# Tuning a minibinder against a bacterial GntR-family regulator

The target, a GntR-family transcriptional regulator: MNSTLHISQADSRPMYLQIMEQIRARIASGDWAAGRELPSIRALAASVNVSVITVKRAYLELEQEGVIVTRHGKGSFVAESGSTARELQLQKLDEHLRGAADIARQLGLSSDELLGRLRGIYPPVKPR

The starting binder, 81 residues long: LSPYNWWRVLDAEEMRTVRRVFRAYRREVRRSGADDRELRRRAKLLLARLLGAEDPYDVEFVMFLADGAFVYLAAEERAAQ

Computed backbone of the complex, before any changes:
Amino acid sequence: MNSTLHISQADSRPMYLQIMEQIRARIASGDWAAGRELPSIRALAASVNVSVITVKRAYLELEQEGVIVTRHGKGSFVAESGSTARELQLQKLDEHLRGAADIARQLGLSSDELLGRLRGIYPPVKPR
Amino acid sequence: LSPYNWWRVLDAEEMRTVRRVFRAYRREVRRSGADDRELRRRAKLLLARLLGAEDPYDVEFVMFLADGAFVYLAAEERAAQ
């Protein structure tokens, strides 16, 4: 069996869900090992004849579940077994926050002053 | 899923389309005095079509992302005044 996904438009289930289920199945079977690169969004959309939007949704939701990870400029990959991509990213975030807190303490900054600095770096809405 | 994911999903060409539709929708609200909620809904549906959403689930997904993008663009509009 090749690794081509099979999406049925006659199936009443949403197409993005069919993609997610087939990717999960390949990961569970071992056909797609941890660290394997997934097809690009455009390549997969062309391969299974669905819109790019459909594949974008599927990949985004798999990432939110920790099944895959996205690396800027490098694509999407199967997450490592034993932990989720989210957990690993949160661990890295916590390490950086601890370092920032240590420096803030050395400078005598209050918690509110540190939060104010963070708000300036990470505002509530990101531009595109 | 959060509407603030729009920046992770929409590419630059798609975002240019979003900006064009947003500006047209804002002009229509100002000119006509029509119900902003209805005009906003129509703008989001048009975006779904323009971005290639085909089934109802993809349409709902684009409309959801558009909410986040429109909040950002409205804030950008206010800051420019």
């Amino acid at each position: 069996m090749n690794s081509t996904l099979h999406i049925s438009q006659a199936d009443s289930r949403p197409m993005y869900l069919q993609i997610m289920e087939q990717i999960r199945a390949r990961i569970a079977s071992g056909d797609w090992a941890a660290g394997r690169e997934l097809p690009s969004i455009r390549a997969l959309a062309a391969s299974v004849n669905v819109s790019v939007i459909t594949v974008k949704r599927a990949y985004l939701e798999l990432e939110q579940e920790g099944v895959i990870v996205t690396r800027h400029g490098k694509g999407s990959f199967v997450a490592e077994s034993g932990s989720t991509a989210r957990e690993l990213q949160l661990q890295k975030l916590d390490e950086h926050l601890r370092g920032a807190a240590d420096i803030a303490r050395q400078l005598g900054l209050s918690s509110d002053e540190l939060l104010g600095r963070l708000r300036g770096i990470y505002p509530p809405v990101k531009p595109r | 899923l959060s509407p603030y994911n729009w920046w992770r999903v929409l590419d630059a060409e798609e975002m240019r389309t979003v900006r064009r539709v947003f500006r047209a929708y804002r002009r229509e609200v100002r000119r006509s005095g029509a119900d902003d909620r209805e005009l906003r809904r129509r703008a989001k549906l048009l975006l779904a079509r323009l971005l290639g959403a085909e089934d109802p689930y993809d349409v709902e997904f684009v409309m959801f992302l558009a909410d986040g993008a429109f909040v950002y663009l409205a804030a950008e509009e206010r800051a420019a005044q």

The site is a mostly helical stretch of the target from Val50 to Gln64, plus nearby Pro14 and Tyr16. It offers nonpolar Ile53 and Leu60, the hydroxyls of Ser51 and Thr54, and positively charged Lys56 and Arg57.

Every structure and effect here is a prediction, with no binding measurements behind it. Each variant is built on, and compared with, the best design so far, called the baseline. Swaps always refer to binder residues.

## E14Q and Y57Q

Predicted affinity decreases sharply, and no reliable complex emerges. In the baseline, Glu14 in helix 2 forms a salt bridge with target Lys56, while Tyr57 in helix 4 rests against target Pro14 and Tyr16. Glutamine supplies neither the charge nor the ring, so either loss could be responsible.

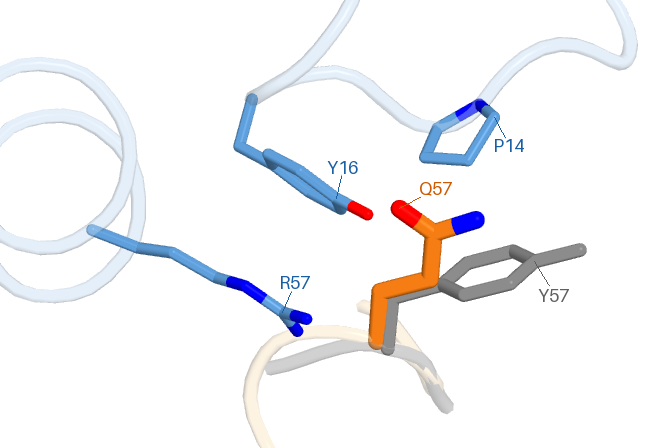
Y57Q overlaid on the earlier pose near target Pro14, Tyr16 and Arg57, with the old side chain gray, the new one orange and target residues blue. Dashes in these pictures mark polar contacts in a single prediction; the text follows the consensus of the predictions, so the two can differ.

## R8W and L10Q

This variant is inferior by the score. Arg8 in helix 1 pairs with target Glu63, whereas tryptophan finds no lasting partner. Loop position 10 goes from grazing target Lys56 to grazing His72. The binder also shifts, and its Val9 loses a backbone hydrogen bond to Lys56.

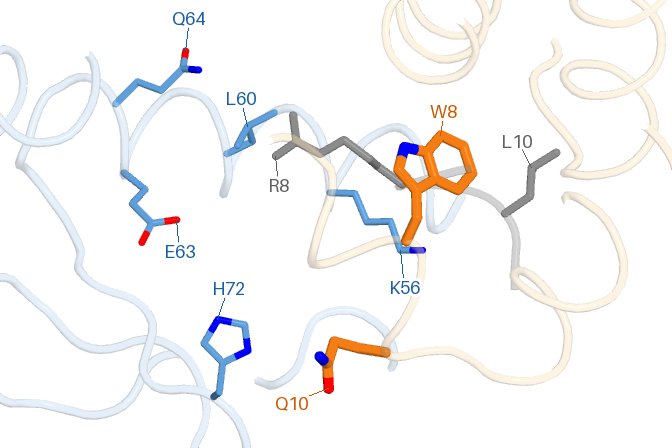
R8W and L10Q with target Lys56, Leu60, Glu63, Gln64 and His72.

## M15K

The swap is computed to be unfavorable. Neither residue at this helix 2 position touches the target consistently. Binder Val9 stops packing against target Lys56, but the contacts don't show why.

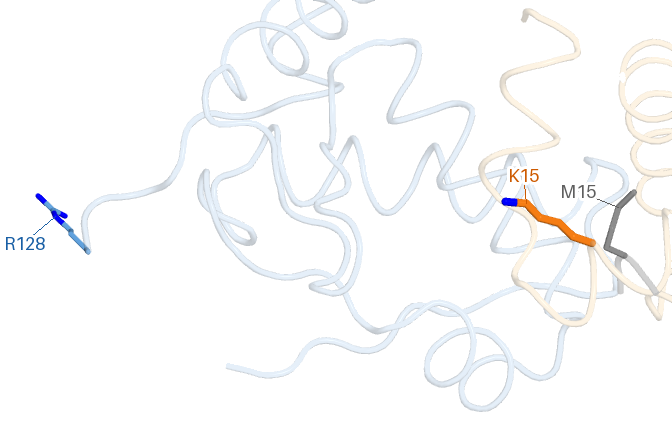
M15K with target Arg128.

## N5D

Predicted affinity is about unchanged. Asn5 in helix 1 leans on target Leu60, while aspartate hydrogen-bonds to Gln64 instead, apparently an even trade. The starting design remains the baseline.

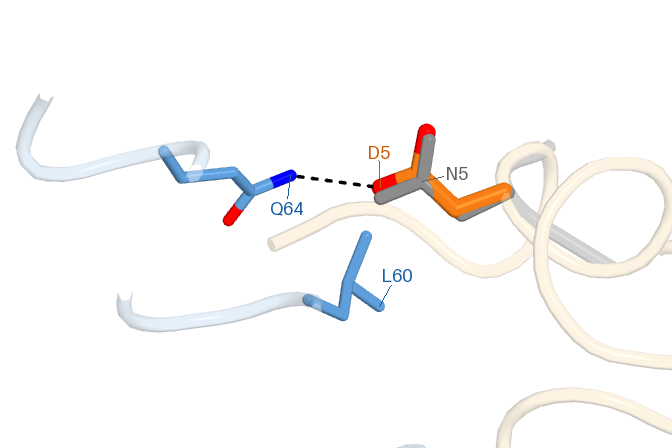
N5D with target Leu60 and Gln64.

## E14V and D58E

The pair is computed to be strongly unfavorable, leaving no trustworthy pose. Valine cannot keep the salt bridge to target Lys56. Asp58 in helix 4 hydrogen-bonds to target Ser51 and Thr54, and glutamate lengthens that side chain by a carbon. This variant cannot separate the two effects.

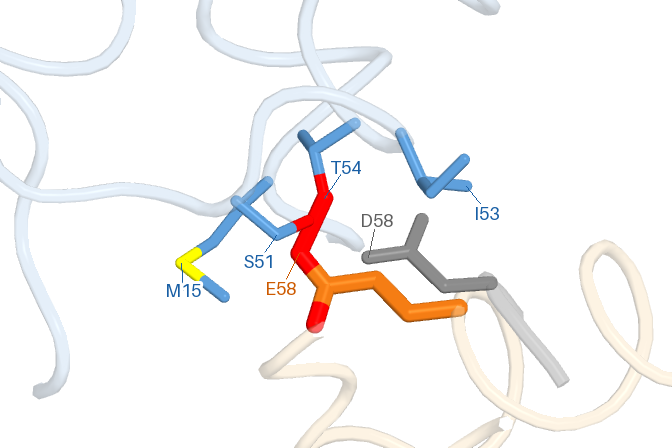
D58E with target Met15, Ser51, Ile53 and Thr54.

## D11I and F61D

This variant is far inferior by the score, and its placement is uncertain. Isoleucine removes the charge that pairs loop residue Asp11 with target Arg42. Phe61 in helix 4 lies across target Ile53, Arg57 and Leu60, where a small, charged aspartate is probably a poor substitute.

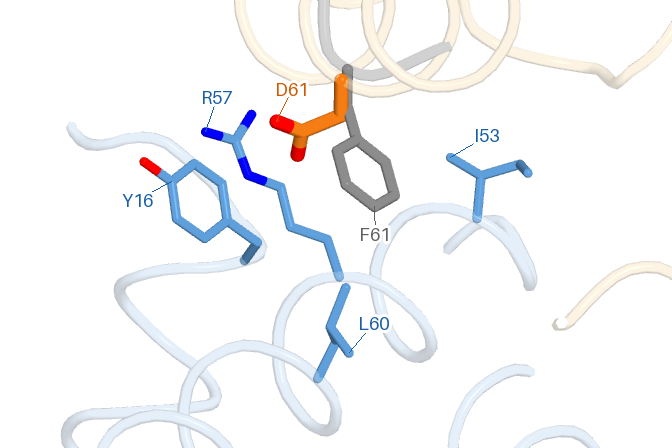
F61D overlaid on the earlier pose, with target Tyr16, Ile53, Arg57 and Leu60.

## E14Y

The score comes out roughly level. Tyrosine gives up the salt bridge to target Lys56 and packs against Ile53. The binder shifts, losing several contacts but bringing its Trp6 onto target Leu60 and Glu61 and its Pro3 onto Gln64, which may compensate. The swap is not kept.

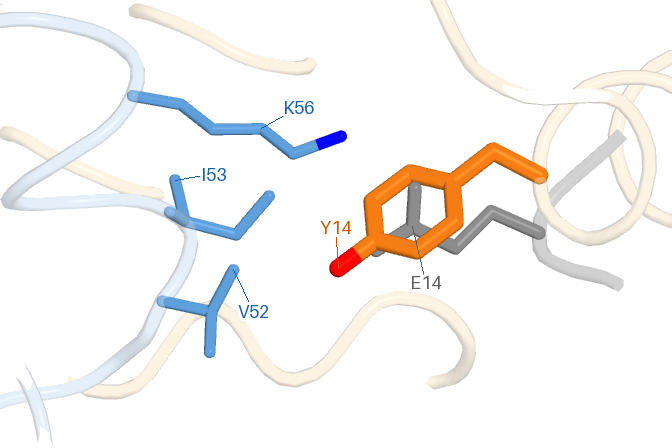
E14Y with target Val52, Ile53 and Lys56.

## W6D

Predicted affinity increases, and this becomes the baseline. Trp6 in helix 1 has no stable target contact, but the smaller aspartate settles against target Leu60 as the pose adjusts. Binder Glu60 gains a salt bridge to target Arg57, while binder Arg8 loses its bridge to Glu63. The benefit may come from this repositioning as much as from the aspartate itself.

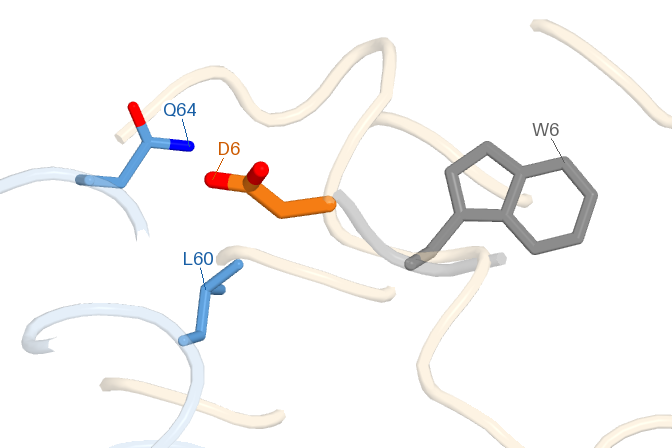
W6D near target Leu60 and Gln64, with the old binder overlaid on the new pose.

## L10K and Y57Q

Predicted affinity decreases steeply, with no dependable pose. Leu10 only brushes target Lys56, though a lysine there could repel it. Glutamine again removes the ring that meets target Pro14 and Tyr16. Two failures now share Y57Q, which casts suspicion on it without isolating it.

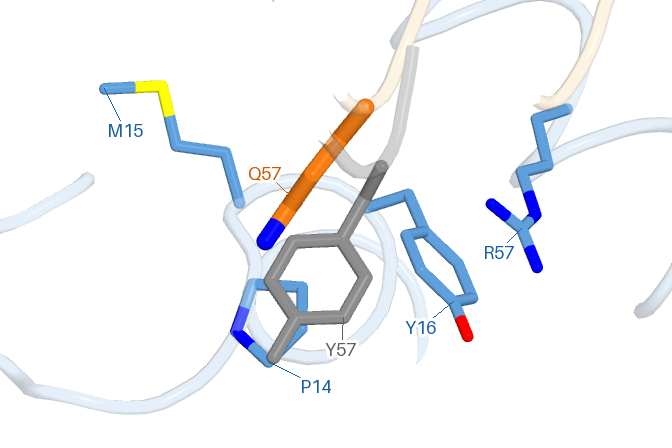
Y57Q with target Pro14, Met15, Tyr16 and Arg57.

## D6W and E54Q

Together these are computed to be about neutral. Restoring tryptophan forfeits position 6's contact with target Leu60. In the loop before helix 4, Glu54 has no regular partner, but glutamine packs against target Val50 and Ser51 and hydrogen-bonds to the Ser51 backbone. That gain plausibly offsets the reversal, and the baseline stays as it is.

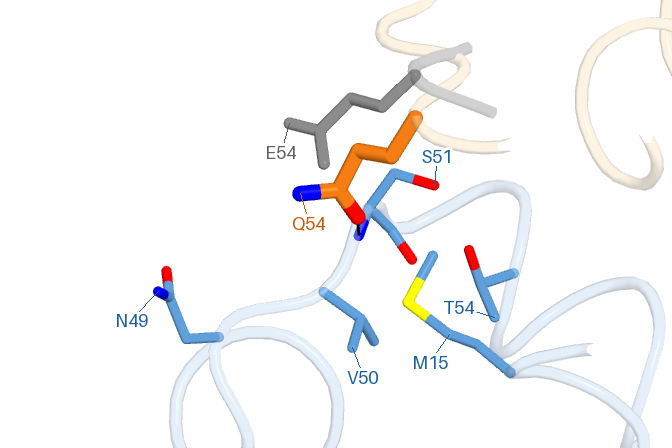
E54Q with target Met15, Asn49, Val50, Ser51 and Thr54.

## V9T and F61K

The combination is computed to be highly unfavorable and gives no convincing complex. In the baseline, Val9 in helix 1 and Phe61 both cover target Leu60. Threonine is more polar than valine, and lysine brings positive charge near target Lys56 and Arg57. Either could disrupt the patch.

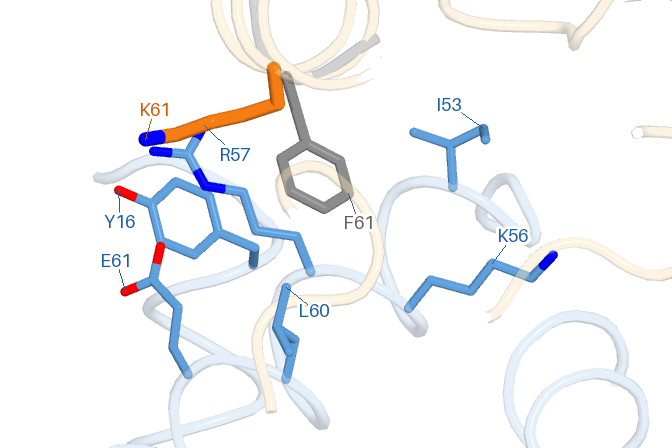
F61K overlaid on the earlier pose, with target Tyr16, Ile53, Lys56, Arg57, Leu60 and Glu61.

## D11S and V62F

This variant is much inferior by the score, and its pose is unresolved. Serine cannot reproduce Asp11's salt bridge to target Arg42. Val62 in helix 4 sits against target Ile53, where phenylalanine may be too bulky.

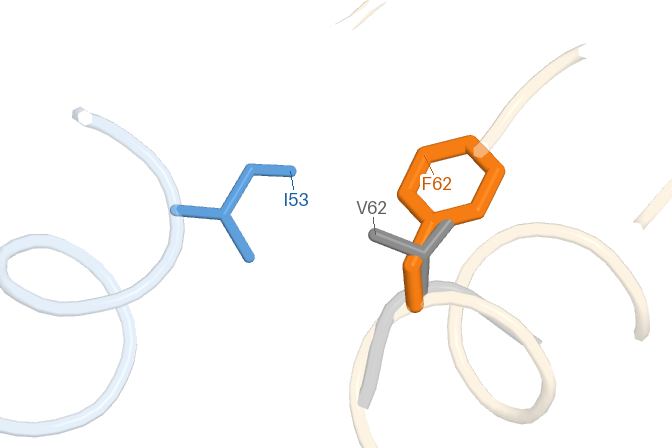
V62F with target Ile53.

## P3N and E54Q

The variant is superior by the score, so both swaps join the baseline. Loop position 3 makes no sustained contact before or after, and binder Leu1 lets go of target Leu60 and Glu61. Gln54 again hydrogen-bonds to the target's Ser51 backbone, and its amide can donate a hydrogen bond where glutamate cannot. It is the likelier contributor, though P3N is never tested alone.

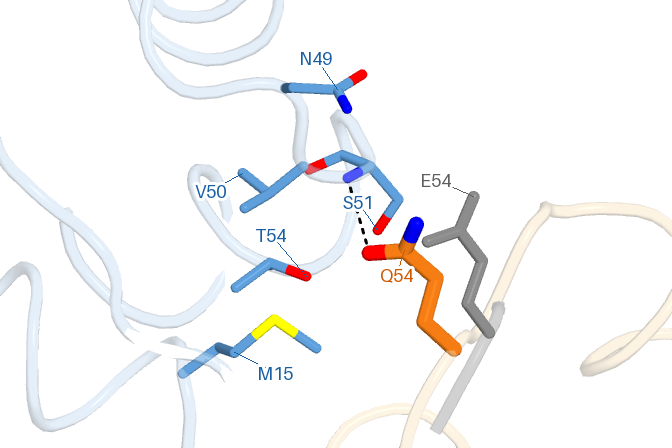
E54Q with target Met15, Asn49, Val50, Ser51 and Thr54.

## F64Y

This swap is computed to be favorable and is carried forward. Neither ring at this helix 4 position has a steady target contact. Binder Leu1 regains target Glu61, while binder Leu51 and Asp58 lose packing against Ile53 and Thr54, respectively. These changes don't clearly explain the gain.

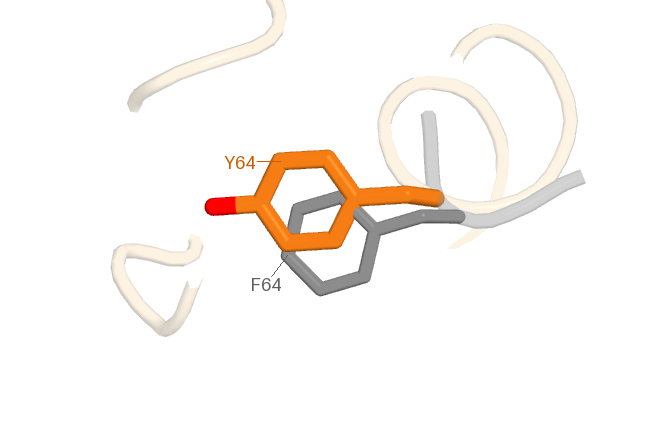
F64Y, with no target residue close enough to be drawn.

## L10M and D58E

Predicted affinity decreases, and the baseline holds. Methionine skims target Lys56 just as leucine does. Glu58 keeps aspartate's hydrogen bonds to target Ser51 and Thr54 and its contact with Ile53, but binder Gln54 no longer packs against Ser51. The longer acid may nudge that loop, although L10M could also contribute.

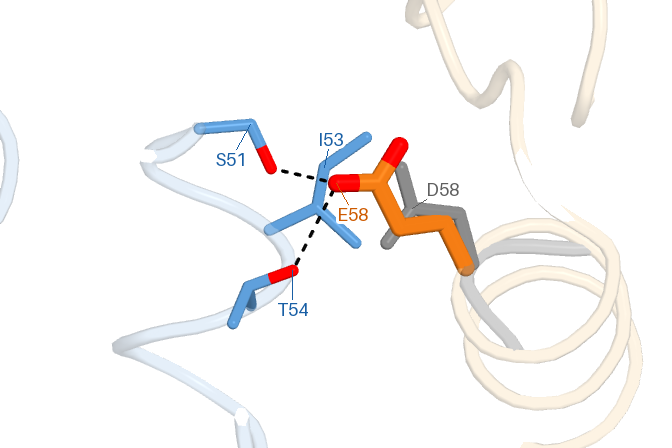
D58E near target Ser51, Ile53 and Thr54, with the old binder overlaid on the new pose.

## E14Y on the updated baseline

This time the swap is far inferior by the score. Tyrosine packs against target Val52, Ile53 and Lys56 but again sacrifices the salt bridge. Earlier, a shifted pose and new contacts from binder Trp6 and Pro3 may have covered that cost. Both residues have since been replaced, which could be why the same swap fares so differently.

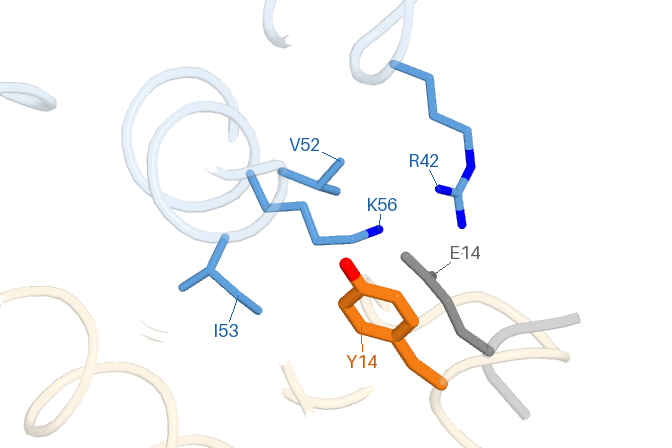
E14Y with target Arg42, Val52, Ile53 and Lys56.

## The final design

The best design carries P3N, W6D, E54Q and F64Y. It is far superior to the start by the score, and its interface is predicted with confidence.

Its sequence: LSNYNDWRVLDAEEMRTVRRVFRAYRREVRRSGADDRELRRRAKLLLARLLGAQDPYDVEFVMYLADGAFVYLAAEERAAQ

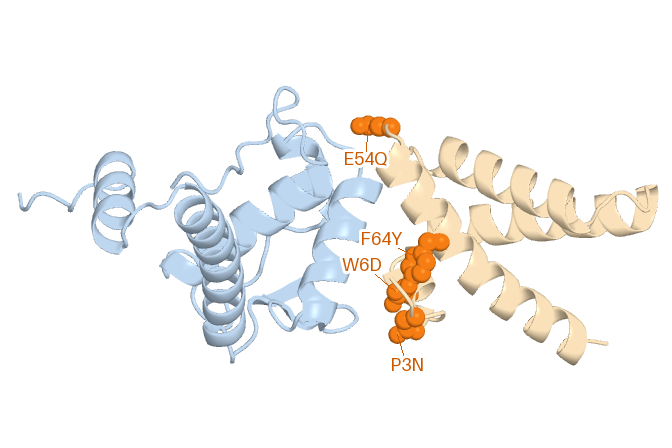
The final complex, with the target pale blue, the binder pale orange and the side chains that differ from the start as orange spheres.

## What this target wants

The predictions favor a nonpolar center, with binder Phe61 spanning target Ile53 and Leu60, compact Val62 and Val9 on either side, and aromatic Tyr57 against target Pro14 and Tyr16. Around it, they favor acids facing the target's positive charges: Glu14 for Lys56 and Glu60 for Arg57.

At the edges, the preferred binder residues are polar. Asp58 meets target Ser51 and Thr54, Gln54 reaches the Ser51 backbone, and Asp6 touches Leu60 while hydrogen-bonding to Gln64. Tyr64 is favored too, apparently indirectly.

The predictions argue against giving up the acid at binder position 14 in the final design, or placing lysine at 15. They also discourage charge at 61, bulk at 62, a longer acid at 58, and loss of Tyr57 or Asp11, though those warnings all rest on paired swaps.